The target is a sensor histidine kinase from Streptococcus, possibly just one domain of it: MLTIKADLVQTLLGRGEVVKAQEEVADLQTITKHAMQNVRQIVGSLKDHQIAQELVVIRKMLELAGVDFHIEGESVVKALPTDLQSKTAMILRELVNNLMKHSQAKKCSLRFNRDQNHVYLFYHDDVLGFSDLDGQELHSIKERLIPLQGQVRITSLSKPTEIIVSIPIKE

The starting binder is a 117-residue nanobody: QWQLVESGGGLVQAGGSLRLSCTASGFTISIHDLGWYRQTAGNEREWVAFISVFGTTKYADSVKGRFTISRDNAKNTVYLQMNSLKPEDTAVYYCAAEHPADGELSWGQGTPVTVSS

Structure prediction before any mutation:
């Protein structure tokens, strides 16, 4: 399982067995990439990428990676118009992809909420800050948000990482 | 329509305790990161404590171990429990709510706290 391989990598690094640790990371990356590709293929068969389907897929992906995943406020997003659900699903997929690539988190939480003008995604994980990620990853998320007129902000820089994504609501 | 209203300030002797409350109206704090700040005459407003939407807390070094920030989303209220108060804690205390879309702060009117020696 991915959790067992992650634990093995941590053990090998603790023993100074860097080459073996690198080999196990490569295996883990391959397994994760194939699992993500299979998941994306299933979701890609959906016409409008509804948020309910994306959440099922994401939960399974994170369980395979050994990440404890908690979601609140699903009903807020599920009540939005279909186009806004699709936009939210695309951004959520990008956040999860960044988690899978760059975070060594063992726990993450997502909360959905809204006000009259925006829908919000609040993200929290147990990793030491985005100081270890270059600004390029946040830039990529920001660029994907531009056509949606959305924004991403880091609200906690260290222990834990917390991010807010906001997307305007259109009539 | 959006308002933050602080209460609980007053005069207290050194070593004593106060609990500040800040109740929001016109918006729901459940989607806001919240904070407490303080200001003494002639000085810039100083950050004191922070609590995130997820309940993560952070404190200025000068108040760690003595002050506790908490939130009650059901009551739309943020609190600051201040223990072991010192004369240096004398200030006007402001609560703040960070707008989730742009990070702009909304401020309360402030509540004065005086700690006598």
């Amino acid at each position: 399982m991915l959790t067992i391989k992650a634990d093995l990598v941590q053990t090998l690094l603790g023993r100074g067995e860097v080459v073996k640790a690198q080999e196990e990371v490569a295996d883990l990356q391959t397994i994760t990439k194939h699992a993500m590709q299979n998941v994306r293929q299933i979701v890609g068969s959906l016409k409008d990428h509804q948020i309910a389907q994306e959440l099922v897929v994401i939960r399974k992906m994170l369980e395979l990676a050994g990440v404890d995943f908690h979601i609140e406020g699903e009903s807020v997003v599920k009540a939005l118009p279909t186009d806004l659900q699709s936009k939210t699903a695309m951004i959520l997929r990008e956040l999860v992809n960044n988690l899978m690539k760059h975070s060594q988190a063992k726990k993450c939480s997502l909360r959905f909420n809204r006000d009259q003008n925006h829908v919000y995604l609040f993200y929290h994980d147990d990793v030491l800050g985005f100081s270890d990620l270059d600004g390029q990853e946040l830039h990529s998320i920001k660029e994907r948000l531009i056509p949606l007129q959305g924004q991403v902000r880091i609200t906690s820089l260290s222990k834990p990482t917390e991010i807010i994504v906001s997307i305007p609501i259109k009539e | 329509q959006w308002q933050l209203v602080e209460s609980g300030g007053g005069l207290v002797q050194a070593g004593g305790s106060l609990r500040l409350s800040c109740t929001a109206s016109g918006f729901t704090i459940s989607i806001h990161d919240l904070g407490w700040y303080r200001q003494t005459a002639g000085n810039e407003r100083e950050w004191v404590a922070f609590i995130s939407v997820f309940g993560t807390t952070k404190y200025a070094d000068s108040v760690k171990g003595r002050f506790t920030i908490s939130r009650d989303n059901a009551k739309n209220t943020v609190y600051l429990q201040m223990n072991s108060l010192k004369p240096e804690d004398t200030a006007v205390y402001y609560c703040a709510a960070e707008h989730p879309a742009d990070g702009e702060l909304s401020w309360g009117q402030g509540t004065p706290v005086t700690v006598s020696s």

Residues are numbered sequentially along each chain, without an antibody numbering scheme. All structures and binding outcomes here are computed, and none has been measured.

The site consists mostly of target strands, where Y120, F122 and I164 offer a largely hydrophobic surface among charged residues such as R111, R153 and E162. From the binder's CDR1, I31 rests on target N113, Y120 and F122. In CDR2, V53 and F54 lie against target F122, while S52 and T56 hydrogen-bond to target E162. CDR3 meets the target around H118, Y120 and R153. Each variant is made from the best design so far, called the current lead, which at first is the starting binder.

Engineered into the current lead, the F54H substitution is predicted to loosen binding greatly. Binder F54, in CDR2, nestles against target S109, R111, F122, Y123, H124 and E162. Histidine is smaller and more polar, so it probably covers this broad patch less well, although the variant cannot be placed reliably on the target. F54 stays.

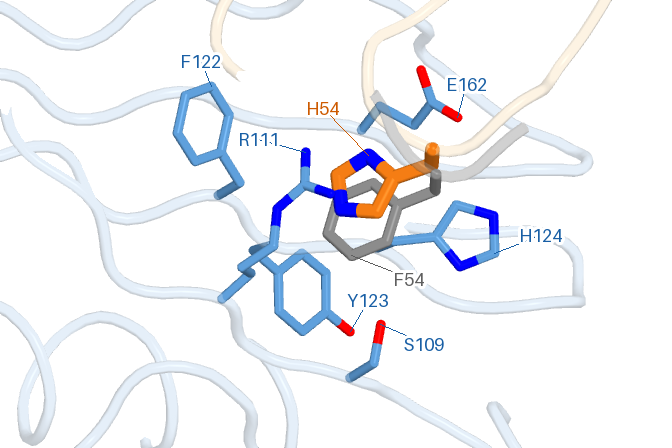
F54H, with the old side chain in gray, the new one in orange, and target residues including R111, F122 and E162 in blue. Only one of the repeated predictions is pictured each time, with dashes for its possible hydrogen bonds; some don't hold up in repeat predictions, and the text doesn't count them.

The V53P/D102E variant is predicted to show much weaker binding than the current lead. Binder V53 leans on target F122 and hydrogen-bonds through its backbone to R111, whereas D102, in CDR3, only grazes target Q151 and R153. Proline restricts the backbone and could distort CDR2, but no dependable structure emerges, and neither substitution is tested alone. Both are dropped.

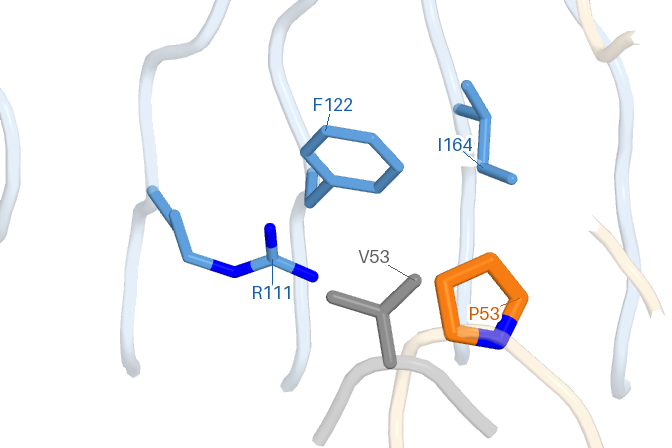
V53P beside target R111, F122 and I164.

Bearing the S30D substitution, the binder is expected to bind with about unchanged strength. In CDR1, S30 scarcely reaches target N113, while aspartate forms a hydrogen bond to it, and binder V53 gains packing against target R111. The new bond may only repay the cost of pulling water away from a charged group. S30 is retained.

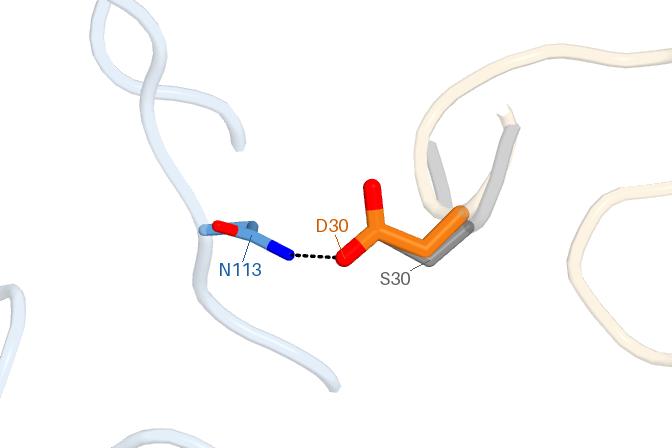
S30D beside target N113.

With F54Y, the binder is predicted to hold the target far more loosely. Tyrosine keeps the ring that lies against target F122, H124 and their neighbours, but adds a hydroxyl that needs room and a hydrogen-bond partner. The new contacts are uncertain. Taken with F54H, the result suggests that this patch prefers a wholly nonpolar ring, and the lead keeps F54.

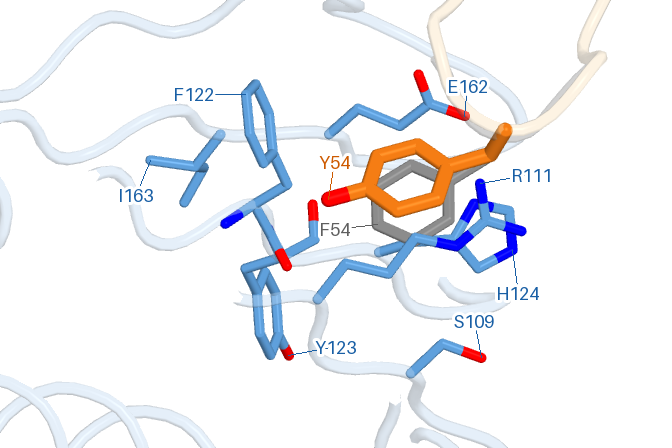
F54Y laid onto the earlier design's pose, among target residues including F122, H124 and E162.

Introduced into the current lead, A101P/G103F weakens modelled binding. In CDR3, A101 sits against target H118 and Y120, and G103 makes only faint contact with target R153. Adding proline and removing glycine both limit the shapes a loop can take, which may be the difficulty. Without a trustworthy structure or separate tests the cause remains open, and neither is kept.

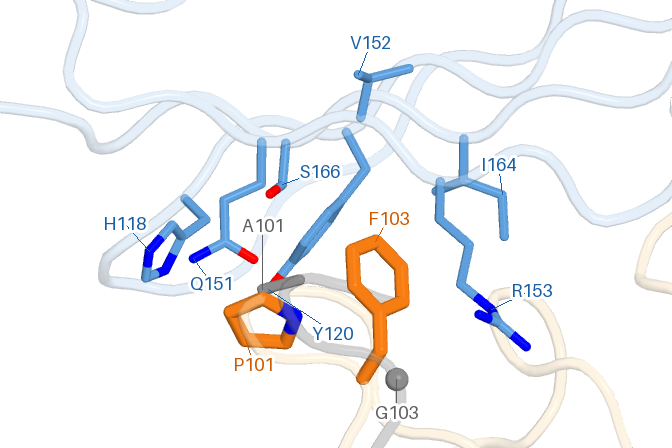
A101P/G103F with target residues including H118, Y120 and R153.

The K58R/A101H variant is expected to show stronger binding than the current lead. In CDR2, arginine preserves the hydrogen bond that K58 makes to target S156 and adds one to the backbone of S158. In CDR3, histidine trades alanine's packing on target H118 and Y120 for packing on H118, Q151 and S166, with hydrogen bonds to H118 and S166. Both side chains seem to reach further toward polar partners, though their contributions cannot be separated. This variant becomes the current lead.

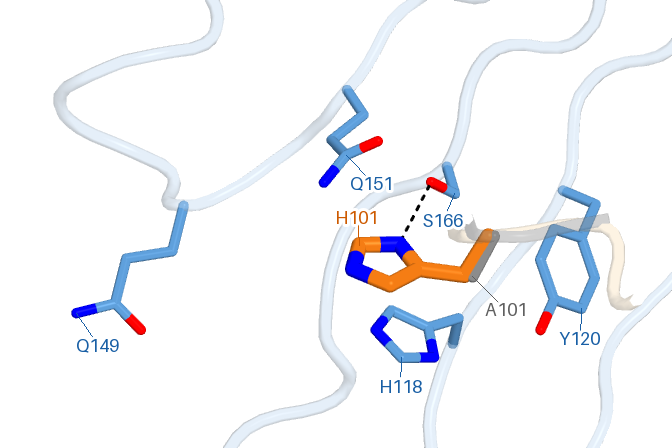
A101H with target residues including H118, Q151 and S166.

Bearing V53K/H101L, the binder is predicted to bind much less strongly. Lysine brings a positive charge to where binder V53 meets target F122 and the likewise positive R111. Leucine cannot make the hydrogen bonds that binder H101 forms with target H118 and S166. Either could be responsible, and the variant's placement is too uncertain to tell. Both are discarded.

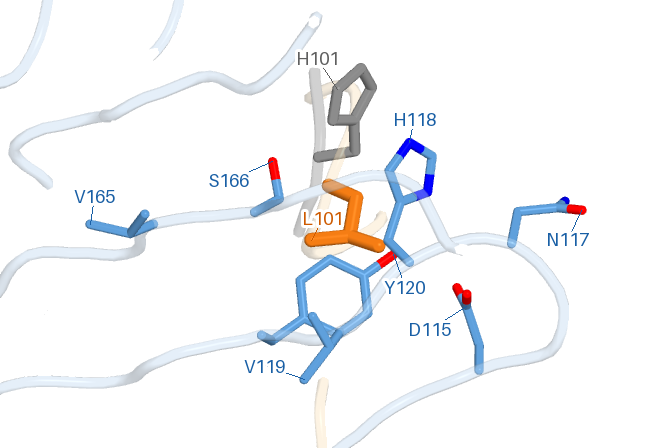
H101L laid onto the earlier design's pose, near target residues including H118, Y120 and S166.

With D33N, the binder is predicted to bind more tightly. This CDR1 position only brushes target T155 and I164, both before and after, so the contacts do not explain the gain. One possibility is that a neutral amide is easier than a charge to accommodate beside hydrophobic I164. The current lead now carries D33N/K58R/A101H.

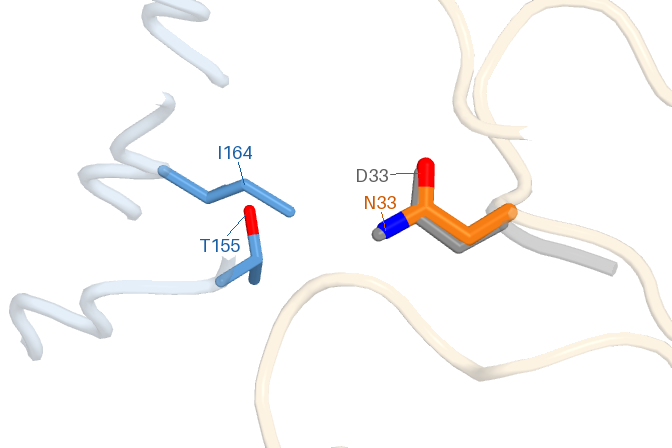
D33N beside target T155 and I164.

Engineered into the current lead, F54H/G103D is predicted to loosen binding sharply. Histidine still lies against target F122, H124 and E162, but gives up phenylalanine's contacts with S109, R111 and Y123. Aspartate at binder position 103, like glycine, hardly meets target R153, and binder P100 loses its packing against target F122 and I164. The earlier result for F54H alone makes it a likely contributor, though G103D may add to the damage. Neither is adopted.

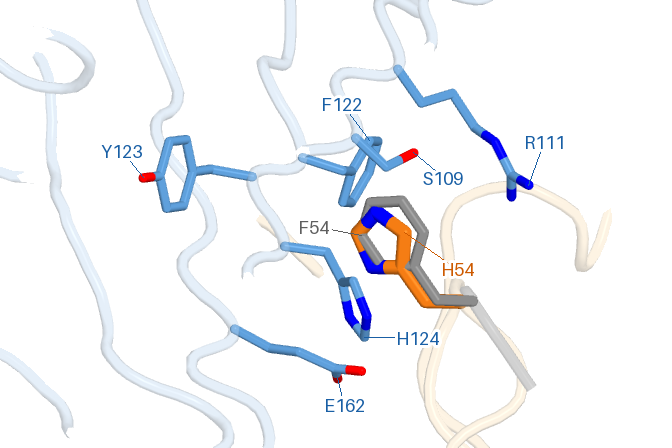
F54H among target S109, R111, F122, Y123, H124 and E162.

The G103T variant is expected to show much weaker binding than the current lead. Threonine presses against target R153, which glycine only skims, but binder P100 loses contact with target I164, and binder I31 with target D115. A branched side chain here may shift CDR3, gaining a local contact at the expense of more valuable ones. G103 stays.

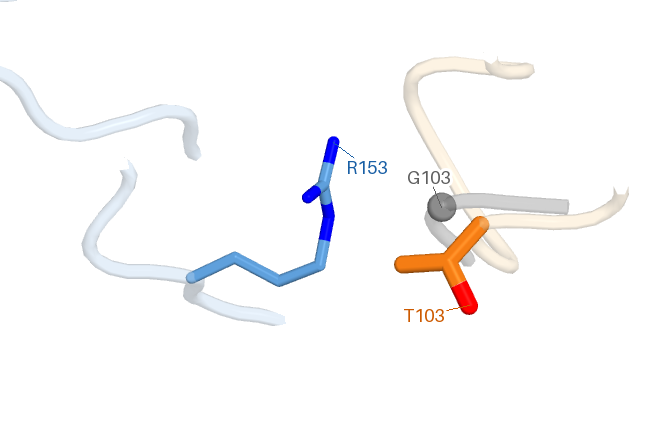
G103T beside target R153.

Bearing P100Y, the binder is predicted to bind far less strongly. In CDR3, P100 fits against target Y120, F122 and I164, and its backbone hydrogen-bonds to R153. Tyrosine is probably too bulky for this spot, and it lacks proline's constraint on the loop, but no reliable structure confirms either explanation. P100 is retained.

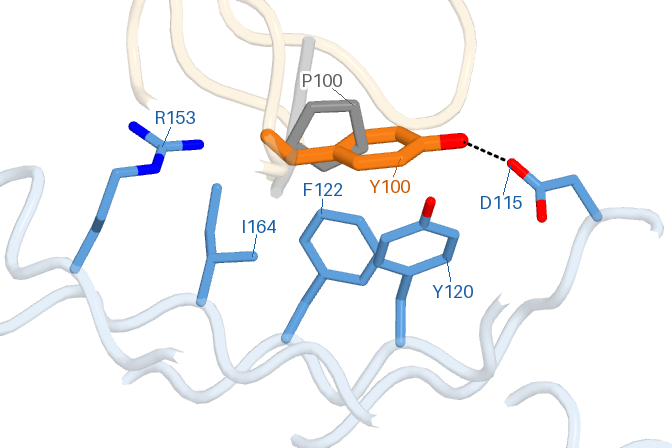
P100Y with target residues including Y120, F122 and I164.

For H101L on its own, predicted binding is much looser. In the current lead, binder H101 rests on target H118, Q151 and S166 and hydrogen-bonds to S166. Leucine keeps only the H118 contact, and binder I31 comes away from target D115. A purely hydrophobic side chain appears ill suited to this polar corner, so H101 remains.

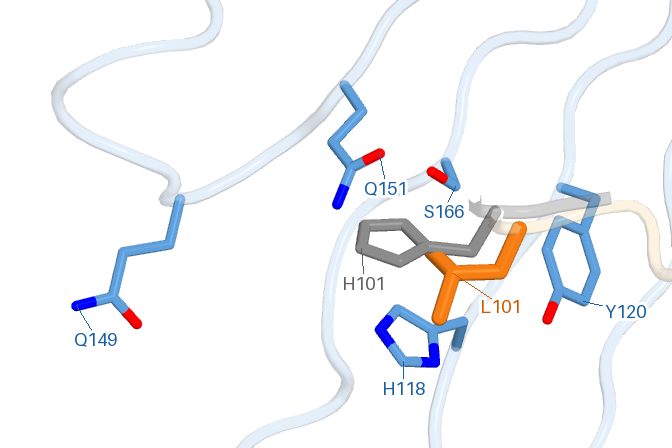
H101L with target residues including H118, Q151 and S166.

Introduced into the current lead, H101Q is predicted to weaken binding. Glutamine stays against target H118 and finds a hydrogen bond to Y120, but loses histidine's contacts with Q151 and S166. Binder I31 again parts from target D115. Polarity may explain why the penalty is milder than with leucine, yet the new bond seems not to replace what is lost. The lead is unchanged.

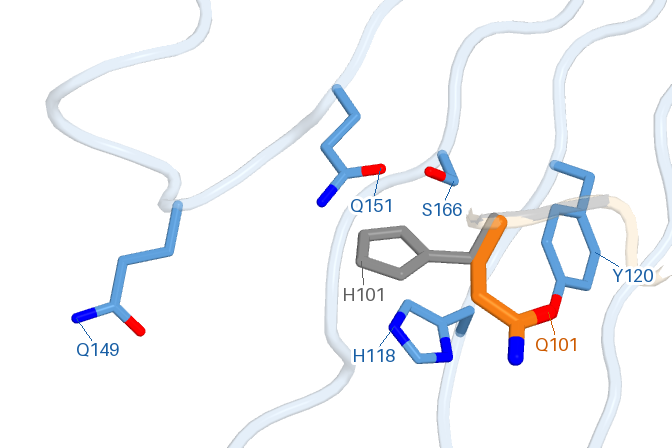
H101Q with target residues including H118, Y120 and S166.

The E98Q/D102Q variant is expected to show weaker binding than the current lead. In CDR3, E98 forms a salt bridge with target R153, which glutamine replaces with a hydrogen bond and packing. Binder position 102 remains at the fringe of target Q151 and R153, while binder P100 loses contact with target I164. Removing two negative charges near an arginine plausibly costs attraction, though neither substitution can be blamed alone. Both are dropped.

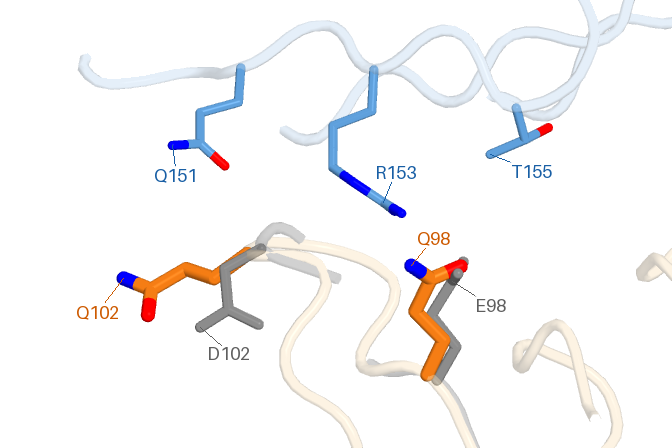
E98Q/D102Q beside target Q151, R153 and T155.

Bearing H101N, the binder is predicted to bind less strongly. Asparagine touches target H118 but lacks histidine's contacts with Q151 and S166. Binder H99 gains a backbone hydrogen bond to target R153, apparently too little to compensate. As with glutamine, an amide seems an incomplete stand-in for the ring, and H101 is kept.

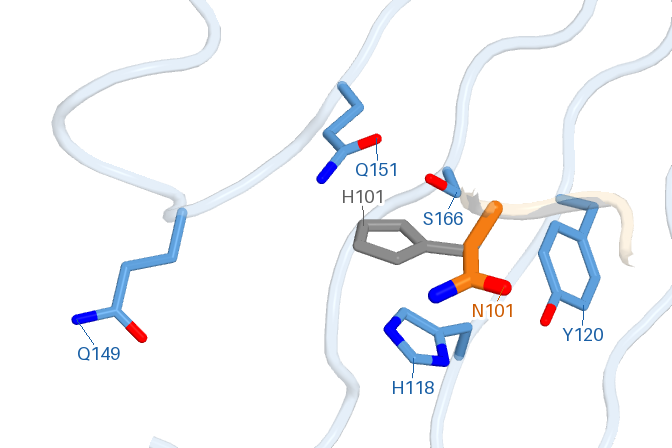
H101N with target residues including H118, Q151 and S166.

The best design overall carries D33N/K58R/A101H and is predicted to bind far better than the starting binder: QWQLVESGGGLVQAGGSLRLSCTASGFTISIHNLGWYRQTAGNEREWVAFISVFGTTRYADSVKGRFTISRDNAKNTVYLQMNSLKPEDTAVYYCAAEHPHDGELSWGQGTPVTVSS

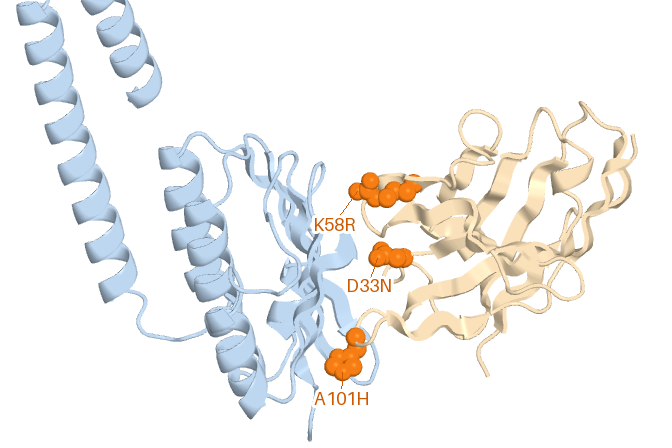
The final complex, with the target in pale blue, the binder in pale orange, and the D33N, K58R and A101H side chains as orange spheres.

The predictions favor a binder that covers target Y120, F122 and I164 with closely fitting nonpolar side chains: I31, V53, F54 and P100. Position 54 does best with a plain phenyl ring, and position 100 with compact proline. Around them, the favored polar contacts are binder S52 and T56 with target E162, binder R58 with target S156, and an acidic binder E98 with target R153. At binder position 101, histidine fares best, probably because its ring both packs against target H118 and Q151 and hydrogen-bonds to S166. Neutral asparagine is preferred to aspartate at binder position 33, while position 30 accepts either serine or aspartate. The predictions argue against polar rings at 54, tyrosine at 100, leucine or amides at 101, and replacing glycine at 103. On the less direct evidence of paired substitutions, they also discourage proline or lysine at 53 and removing the negative charges near target R153.